Side-chain changes in a minibinder against the ribonuclease VapC

The starting design was a 92-residue minibinder modelled with two helices lying against the ribonuclease VapC. All structures and binding outcomes here were computed, and none was measured in an experiment.

Target: MLYLLDTNSYIYLLSGTYPSLASRVAASDAGSIGMSAIVFAELAIGSANGKLPPIDVIDDILAATPLIAFDEVAARAYARVPFRRARFDRLLAAHALSIGAVVVTNNEADFADVPGLKIENWTKA

Starting binder: QDYSKNLEVPIKMFGERLKERREKVRENPDDPELRRKFRNYVRRLLEFLAESVKENRRAGREISEEELFEIMREYGFPEEDIERLRRLLRED

Computed backbone of the complex, before any changes:
């Protein structure tokens, strides 16, 4: 099973906020967790605006986690995601649909309106 | 309850990356820009770790410094980096 963590899940993982998230990541098979280019973009904008984590830490994630391109299949899948203006989560949902991935999020309601999307919350036991 | 173990996943990754970056500096002794970038990287990484500990503590989560430092040793952080983190944790 392929998993795409949302932006907040990466922040929680890196800061050690949730034991269950840390445990699930540690138990995951090599290569089962990827980073969506959409998540990378959101982290990069945050860093550019002075938020943590710094770009160096984001680059460390990329060395350990494959970056998954947002390609034509993902772009076409975006048409099936219910529209909400100016939302990174809409693009992440499309990306996950396009590759059959599960979105890992602590904000399930943000994705509950997307037909066919698999969602898991690793901050819960 | 001690939350230091929640940081083991990122610390393992950081330790691997720190080793790789240090080796690159060692392999390029005549490149002062690479040395400067490495020093800046270490500083930013330790500041991020310090802020992560402080944020957990502000949220009421206990972090044992000795357990955290032992995790850092296990994953290859040198003692000078651990002492730098200790000093950062004493700053407000």
């Amino acid at each position: 099973m392929l998993y795409l963590l949302d932006t907040n899940s990466y922040i929680y993982l890196l800061s050690g906020t949730y034991p269950s998230l840390a445990s699930r990541v540690a138990a995951s098979d090599a290569g089962s967790i990827g980073m969506s280019a959409i998540v990378f973009a959101e982290l990069a904008i945050g860093s550019a605006n002075g938020k943590l984590p710094p770009i160096d830490v984001i680059d460390d994630i990329l060395a350990a986690t494959p970056l998954i391109a947002f390609d034509e299949v993902a772009a076409r899948a975006y048409a099936r995601v219910p529209f909400r203006r100016a939302r990174f989560d809409r693009l992440l949902a499309a990306h996950a649909l396009s590759i059959g991935a599960v979105v890992v999020t602590n904000n399930e309601a943000d994705f509950a309106d997307v037909p066919g999307l698999k969602i898991e919350n690793w901050t819960k036991a | 309850q001690d939350y230091s173990k929640n940081l083991e996943v990122p610390i393992k990754m950081f330790g691997e990356r720190l080793k790789e970056r240090r080796e690159k500096v060692r392999e390029n002794p005549d490149d002062p820009e690479l040395r400067r970038k490495f020093r800046n990287y270490v500083r930013r990484l330790l500041e991020f770790l310090a802020e992560s500990v402080k944020e957990n503590r502000r949220a009421g989560r206990e972090i044992s410094e000795e357990e955290l430092f032992e995790i850092m040793r296990e994953y290859g952080f040198p003692e000078e980096d651990i002492e730098r983190l200790r000093r950062l944790l004493r700053e407000d």

The binder's first helix ran from the target's Gly16 and Pro19 across a nonpolar patch around Leu14, Val57 and Ile61, which it covered with Pro10, Met13 and Phe14. From the second helix, Phe48 lay against the target's Leu14, Leu52, Pro53, Pro54 and Val57. Alongside, the binder's Arg17, Arg21 and Tyr41 converged on the target's Asp60, while Arg44 paired with the target's Asp56.

The first trial made the binder substitutions Y3V and N6T, which together were predicted to improve binding. Tyr3 had rested on the target's Pro19, whereas valine only grazed Gly16. Thr6 kept Asn6's packing on both target residues but lost its hydrogen bond to the Gly16 backbone. New contacts formed elsewhere, including the binder's Phe14 with the target's Leu14, so smaller side chains may have let the first helix settle differently. This became the best design so far.

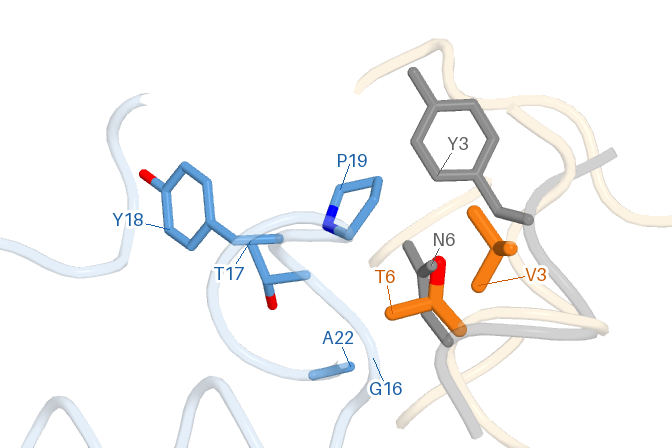
Y3V and N6T near the target's Gly16 and Pro19, with old side chains in gray, new ones in orange and target residues in blue. Dashes in these pictures mark polar contacts in a single prediction; the description keeps to bonds found in a majority of the models.

T6H with Y41K appeared highly detrimental to predicted binding, and no reliable bound structure emerged. Histidine put a ring where Thr6 had met the target's Gly16 and Pro19. Lysine could in principle pair with the target's Asp60, but lacks the flat surface Tyr41 had laid against Asp56 and Asp60.

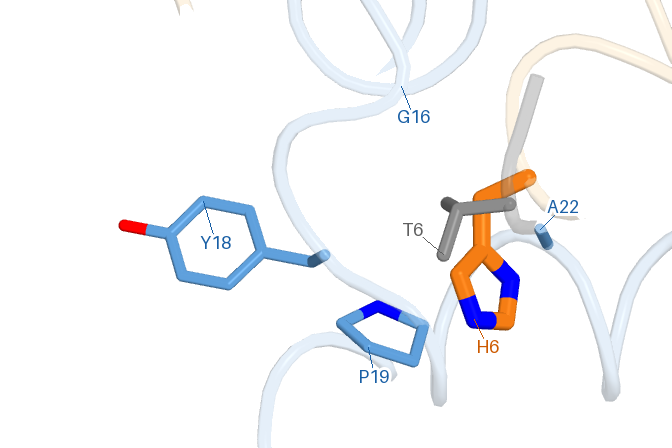
T6H beside the target's Gly16 and Pro19.

The L7F and E51P variant lost much of its predicted affinity. The binder shifted, Phe7 kept only Gly16 of Leu7's target partners Ser15 and Gly16, and Pro51 gave up Glu51's contact with the target's Leu52. Proline cannot donate a backbone hydrogen bond, so it may have distorted the second helix.

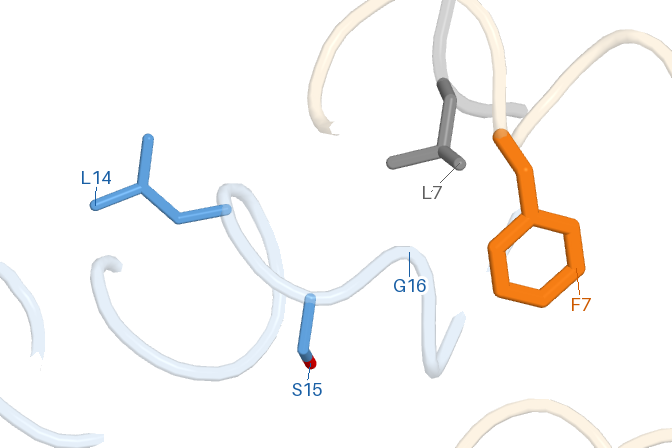
L7F beside the target's Leu14, Ser15 and Gly16.

For Y41L with R61D, the computed strength of binding shrank sharply, leaving the binder's position uncertain. Leucine could not replace Tyr41's hydrogen bond to the target's Asp60. Arg61, in a binder loop, had only brushed the target's Thr17, though reversing its charge could also have mattered.

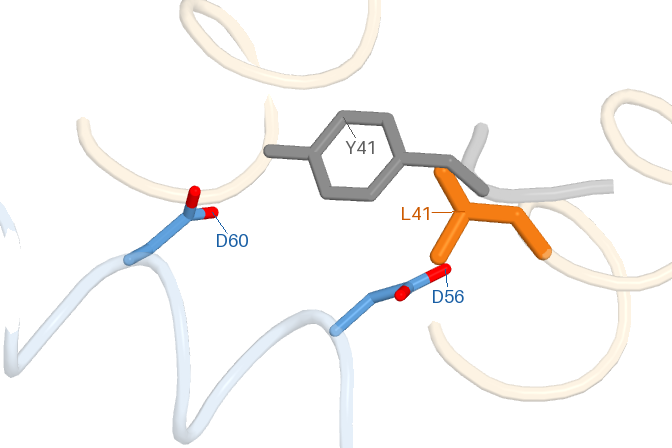
Y41L beside the target's Asp56 and Asp60.

P10H with L45K was predicted to weaken binding greatly, and gave no dependable placement. Pro10 had packed on the target's Leu14, and Leu45 had lightly touched its Val57. Both replacements brought polar groups toward a greasy surface, where shedding their water would probably be costly.

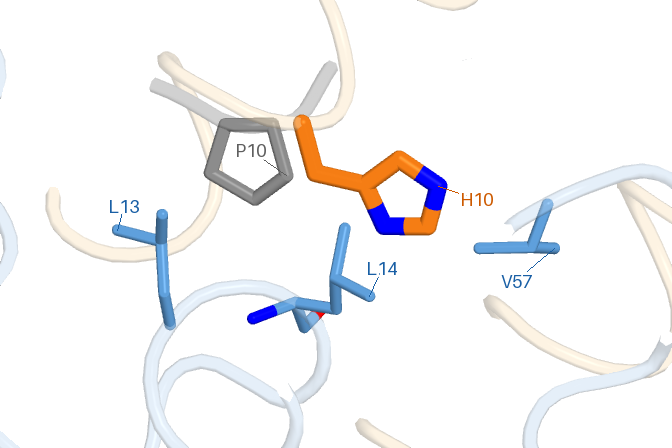
P10H near the target's Leu13, Leu14 and Val57.

Consider L7F with F48W, which made modelled binding much worse. Phe7 retained the target's Ser15 and Gly16, but Trp48 lost Pro54 and Val57 while keeping Leu14, Leu52 and Pro53. The binder's Met13 also came off the target's Asp60 and Ala64. The larger indole may have fitted this site poorly, although Phe7 could share the blame.

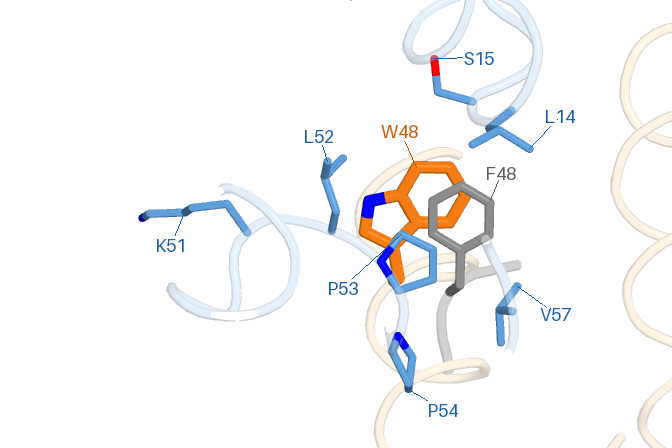
F48W among the target's Leu14, Leu52, Pro53, Pro54 and Val57.

M13K with N56G was a major predicted setback, with no well-defined complex. Met13 had stretched across the target's Asp60, Ile61 and Ala64, a largely nonpolar spot for a lysine charge. Glycine removed the binder's Asn56 hydrogen bond to the target's Ser15 backbone, and it also tends to loosen helices.

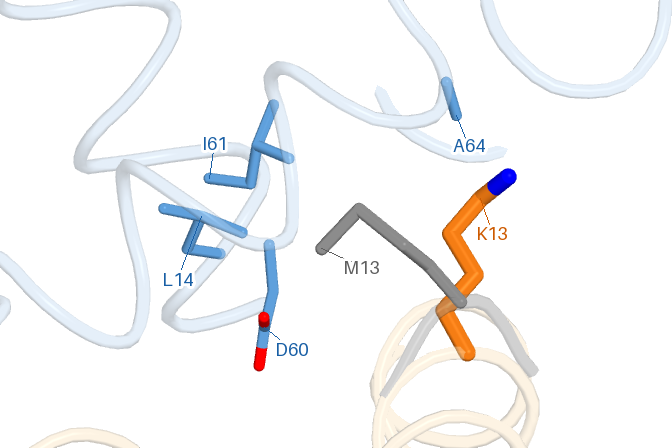
M13K near the target's Asp60, Ile61 and Ala64.

P10V with R44S appeared very harmful to predicted binding, and the binder found no convincing position. Valine replaced the compact proline ring against the target's Leu14. Serine was too short to reproduce Arg44's packing on the target's Pro54 and had no charge to pair with Asp56. This trial could not separate the two effects.

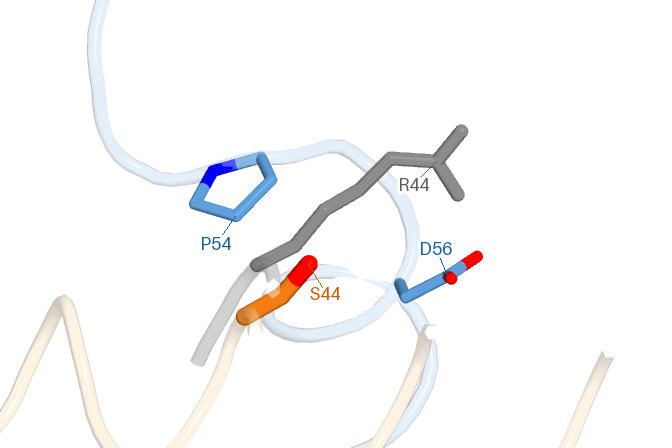
R44S beside the target's Pro54 and Asp56.

The Y41L and L45W variant fell far behind in predicted affinity. Trp45 packed more fully on the target's Val57 than Leu45 had, but Leu41 reached only Asp56, losing both the packing and the hydrogen bond at Asp60. The binder's Met13 and Phe14 lost contacts too, suggesting that added bulk in one place had come at a cost in others.

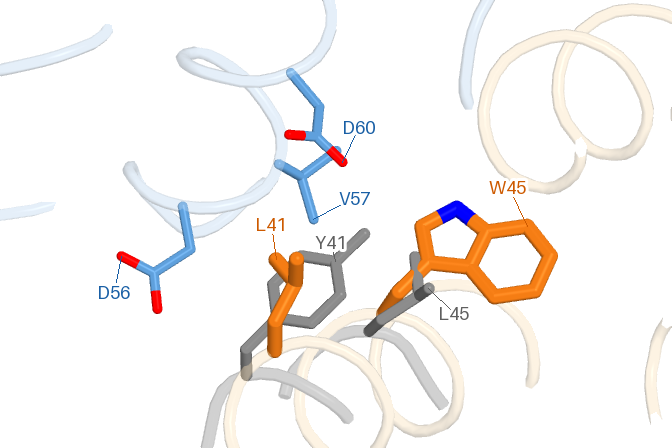
Y41L and L45W beside the target's Asp56, Val57 and Asp60.

With Y41L and R61L, computed binding dropped steeply and the bound arrangement was unresolved. Position 61, near the target's Thr17, was neutral this time, so an added negative charge was not needed for such a loss. The missing Tyr41 hydroxyl at the target's Asp60 was a plausible common cause.

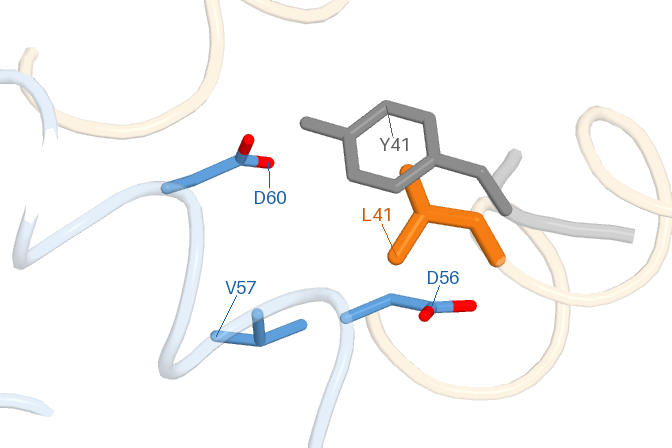
Y41L near the target's Asp56, Val57 and Asp60.

L7R with R61Q was predicted to weaken binding severely, yielding no trustworthy complex. Leu7 had lain on the target's Ser15 and Gly16, which offer arginine no countercharge. Glutamine removed the charge near the target's Thr17, and the slight contact there left its contribution unclear.

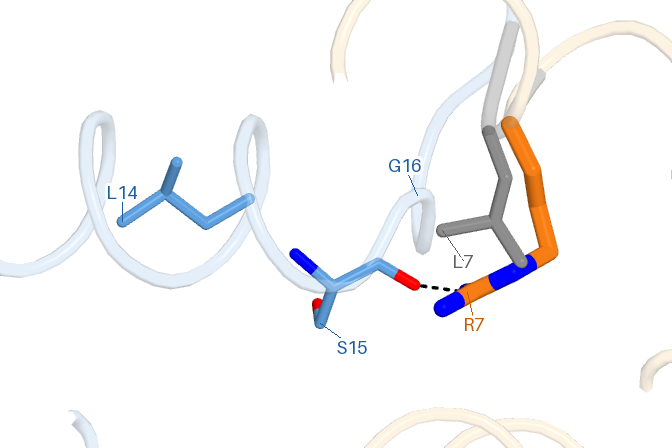
L7R beside the target's Leu14, Ser15 and Gly16.

Next came T6L with N56L, which greatly worsened modelled binding and left the docking in doubt. Leucine added bulk at the target's Gly16 and Pro19. At binder position 56 it preserved roughly asparagine's size, but its side chain could not hydrogen bond to the target's Ser15 backbone.

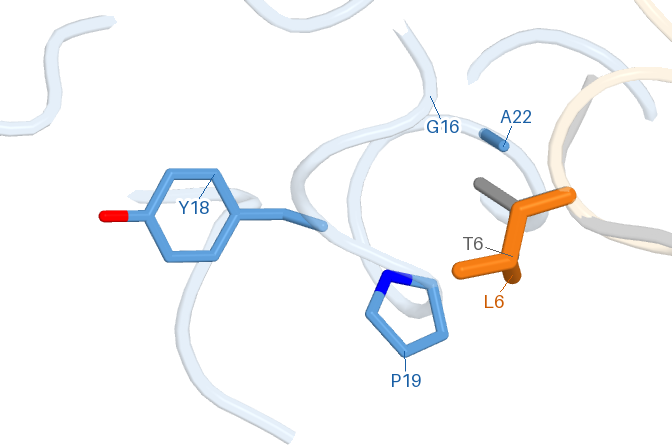
T6L near the target's Gly16 and Pro19.

T6I with F14N was a large setback in the predictions, with no settled binding mode. Isoleucine kept Thr6's branched shape but lost its hydroxyl. Asparagine was probably the more disruptive change, putting a small amide where Phe14 had covered the target's Leu14, Val57 and Asp60.

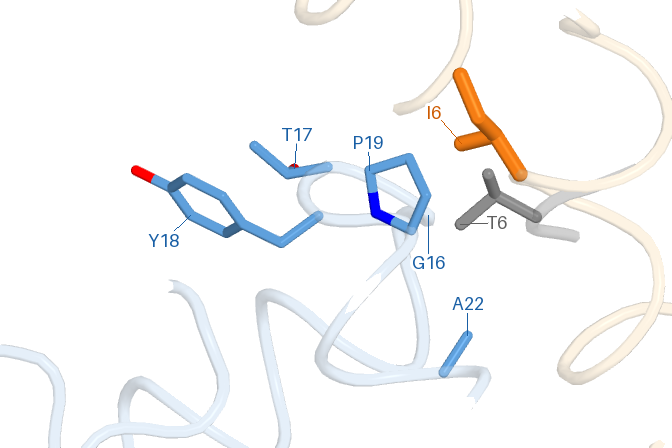
T6I near the target's Gly16 and Pro19.

V3L with P10V appeared strongly unfavorable for predicted binding, and the binder could not be placed with confidence. Val3 had only skimmed the target's Gly16, while Pro10 had sat directly on Leu14. A second loss involving Val10 suggested that proline's shape, or its effect on the helix, mattered beyond being nonpolar.

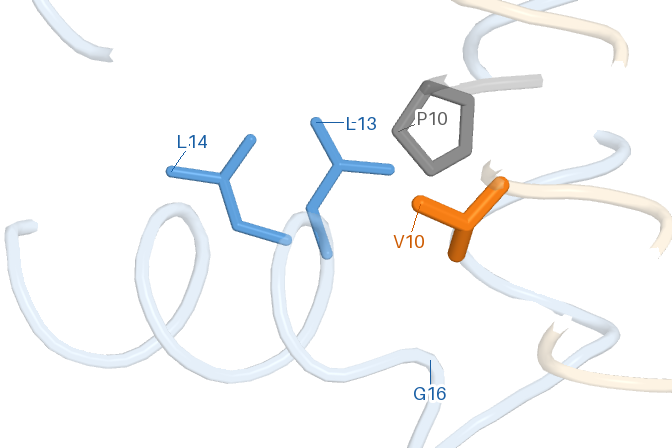
P10V near the target's Leu13, Leu14 and Gly16.

The R44S and S52V variant gained predicted affinity. Ser44 gave up the salt bridge to the target's Asp56 and only grazed that residue and Pro54. Val52 packed on the target's Ser15 as serine had, perhaps with a better nonpolar fit, and the binder's Val3 settled onto Gly16. Neither substitution was tested alone, but the salt bridge was dispensable here, pointing further toward P10V in the earlier pairing with R44S. This became the best design so far, carrying Y3V and N6T along.

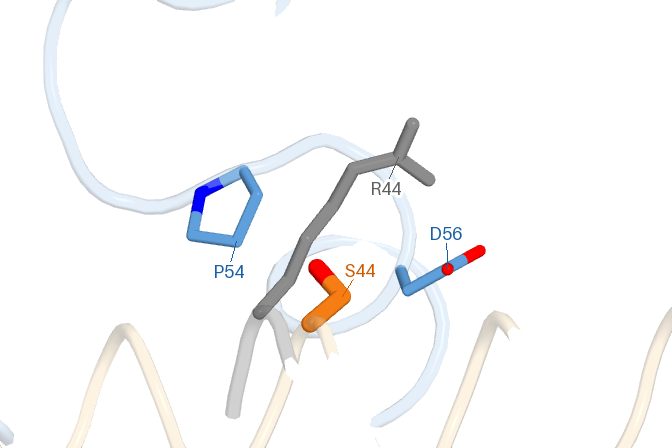
R44S next to the target's Pro54 and Asp56.

For L7I with R21E, the predicted strength of binding fell heavily, and no credible complex remained. Isoleucine moved the branch point of the side chain lying on the target's Ser15 and Gly16. Glutamate replaced Arg21's salt bridge partner for the target's Asp60 with a like charge, making repulsion a likely contributor.

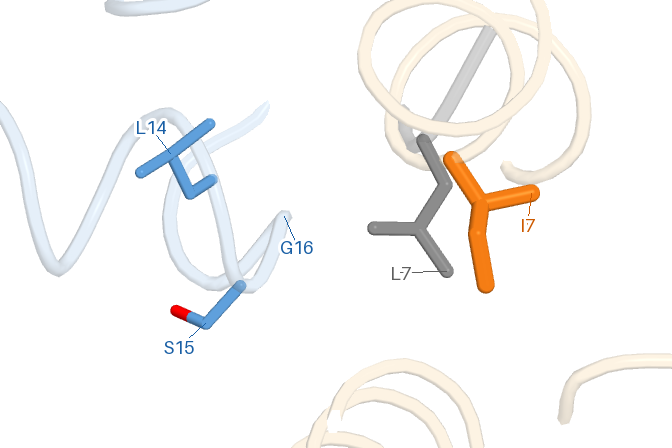
L7I beside the target's Leu14, Ser15 and Gly16.

Y41L with S44Q was predicted to weaken binding drastically, leaving the interface ill defined. Glutamine offered more reach than Ser44 toward the target's Pro54 and Asp56, but leucine again removed the hydrogen bond to Asp60. Y41L had now fared badly with several different partners, strengthening the case for tyrosine.

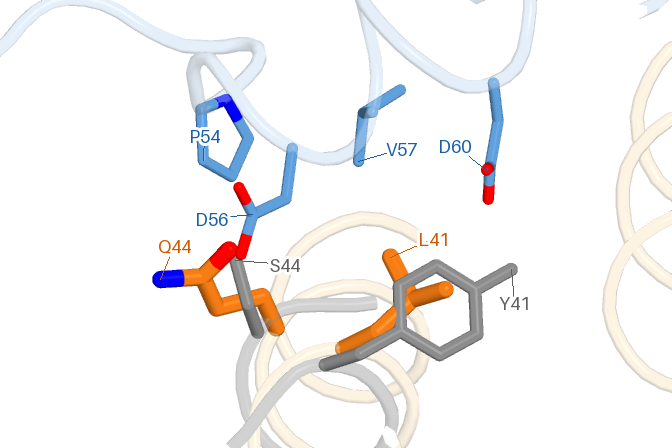
Y41L and S44Q near the target's Pro54, Asp56, Val57 and Asp60.

Take Q1W with T6L, which made modelled binding far worse. Gln1 had brushed the target's Pro19, and tryptophan found no lasting contact. Leu6 touched the target's Gly16 and Pro19, where Thr6 by now packed only on Gly16, while the binder's Val9 lost the target's Ala22. These small changes did not explain so large a drop.

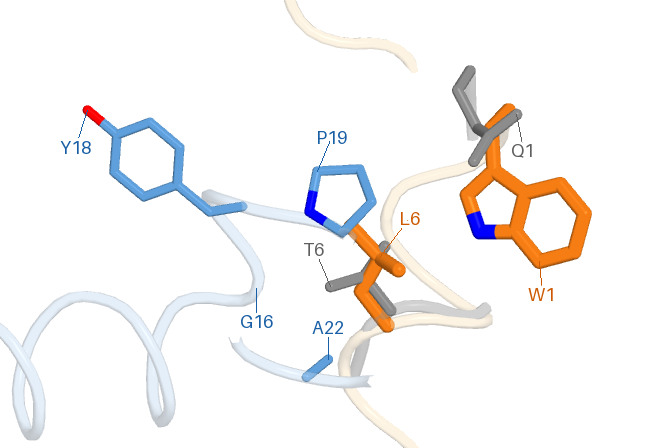
Q1W and T6L near the target's Gly16, Pro19 and Ala22.

L45N with F48M was a severe predicted setback, and produced no reliable bound model. Asparagine put a polar group near the target's Val57. Methionine stayed nonpolar but lacked the rigid ring with which Phe48 had spanned the target's Leu14, Leu52, Pro53, Pro54 and Val57, so lost packing may have contributed.

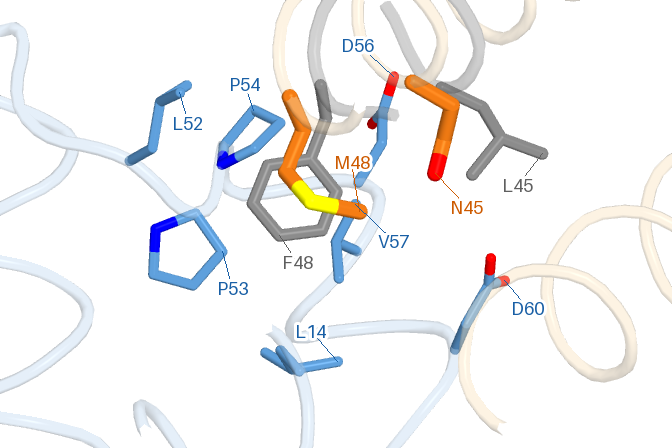
L45N and F48M near the target's Leu14, Leu52, Pro53, Pro54 and Val57.

The best design overall carried Y3V, N6T, R44S and S52V. It was predicted to bind far better than the starting design, with a confidently modelled interface.

Final binder: QDVSKTLEVPIKMFGERLKERREKVRENPDDPELRRKFRNYVRSLLEFLAEVVKENRRAGREISEEELFEIMREYGFPEEDIERLRRLLRED

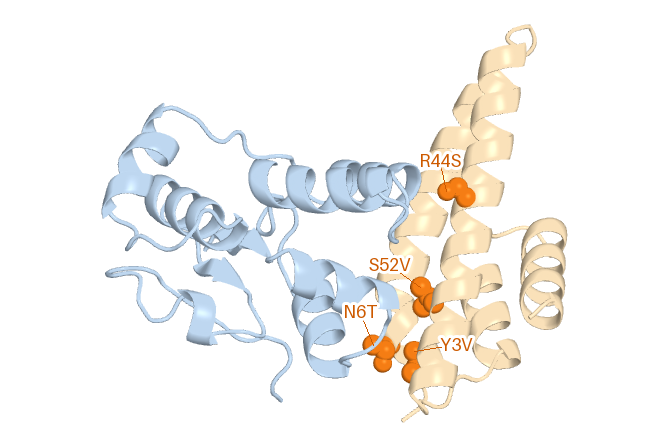
The final complex, with the target in pale blue, the binder in pale orange and the changed side chains as orange spheres.

Since substitutions always came in pairs, preferences at single positions are inferences. The predictions favor a binder that covers the target's Leu14, Val57 and neighboring nonpolar surface with Pro10, Met13, Phe14 and Phe48, with Leu45 at the margin. They also favor surrounding the target's Asp60 with positive charge from Arg17 and Arg21 and a hydrogen bond from Tyr41, though Arg17 was never varied. Along the target's Ser15 and Gly16, they favor modest side chains, namely the binder's Val3, Thr6, Leu7 and Val52, with Asn56 bonding to the backbone. A salt bridge to the target's Asp56 appears optional.

The predictions argue against polar or charged groups on the nonpolar patch, negative charge near the target's Asp60, and proline within the second helix. Extra bulk at binder positions 6, 7, 45 or 48 and the loss of Pro10 or Tyr41 also consistently accompanied much weaker predicted binding.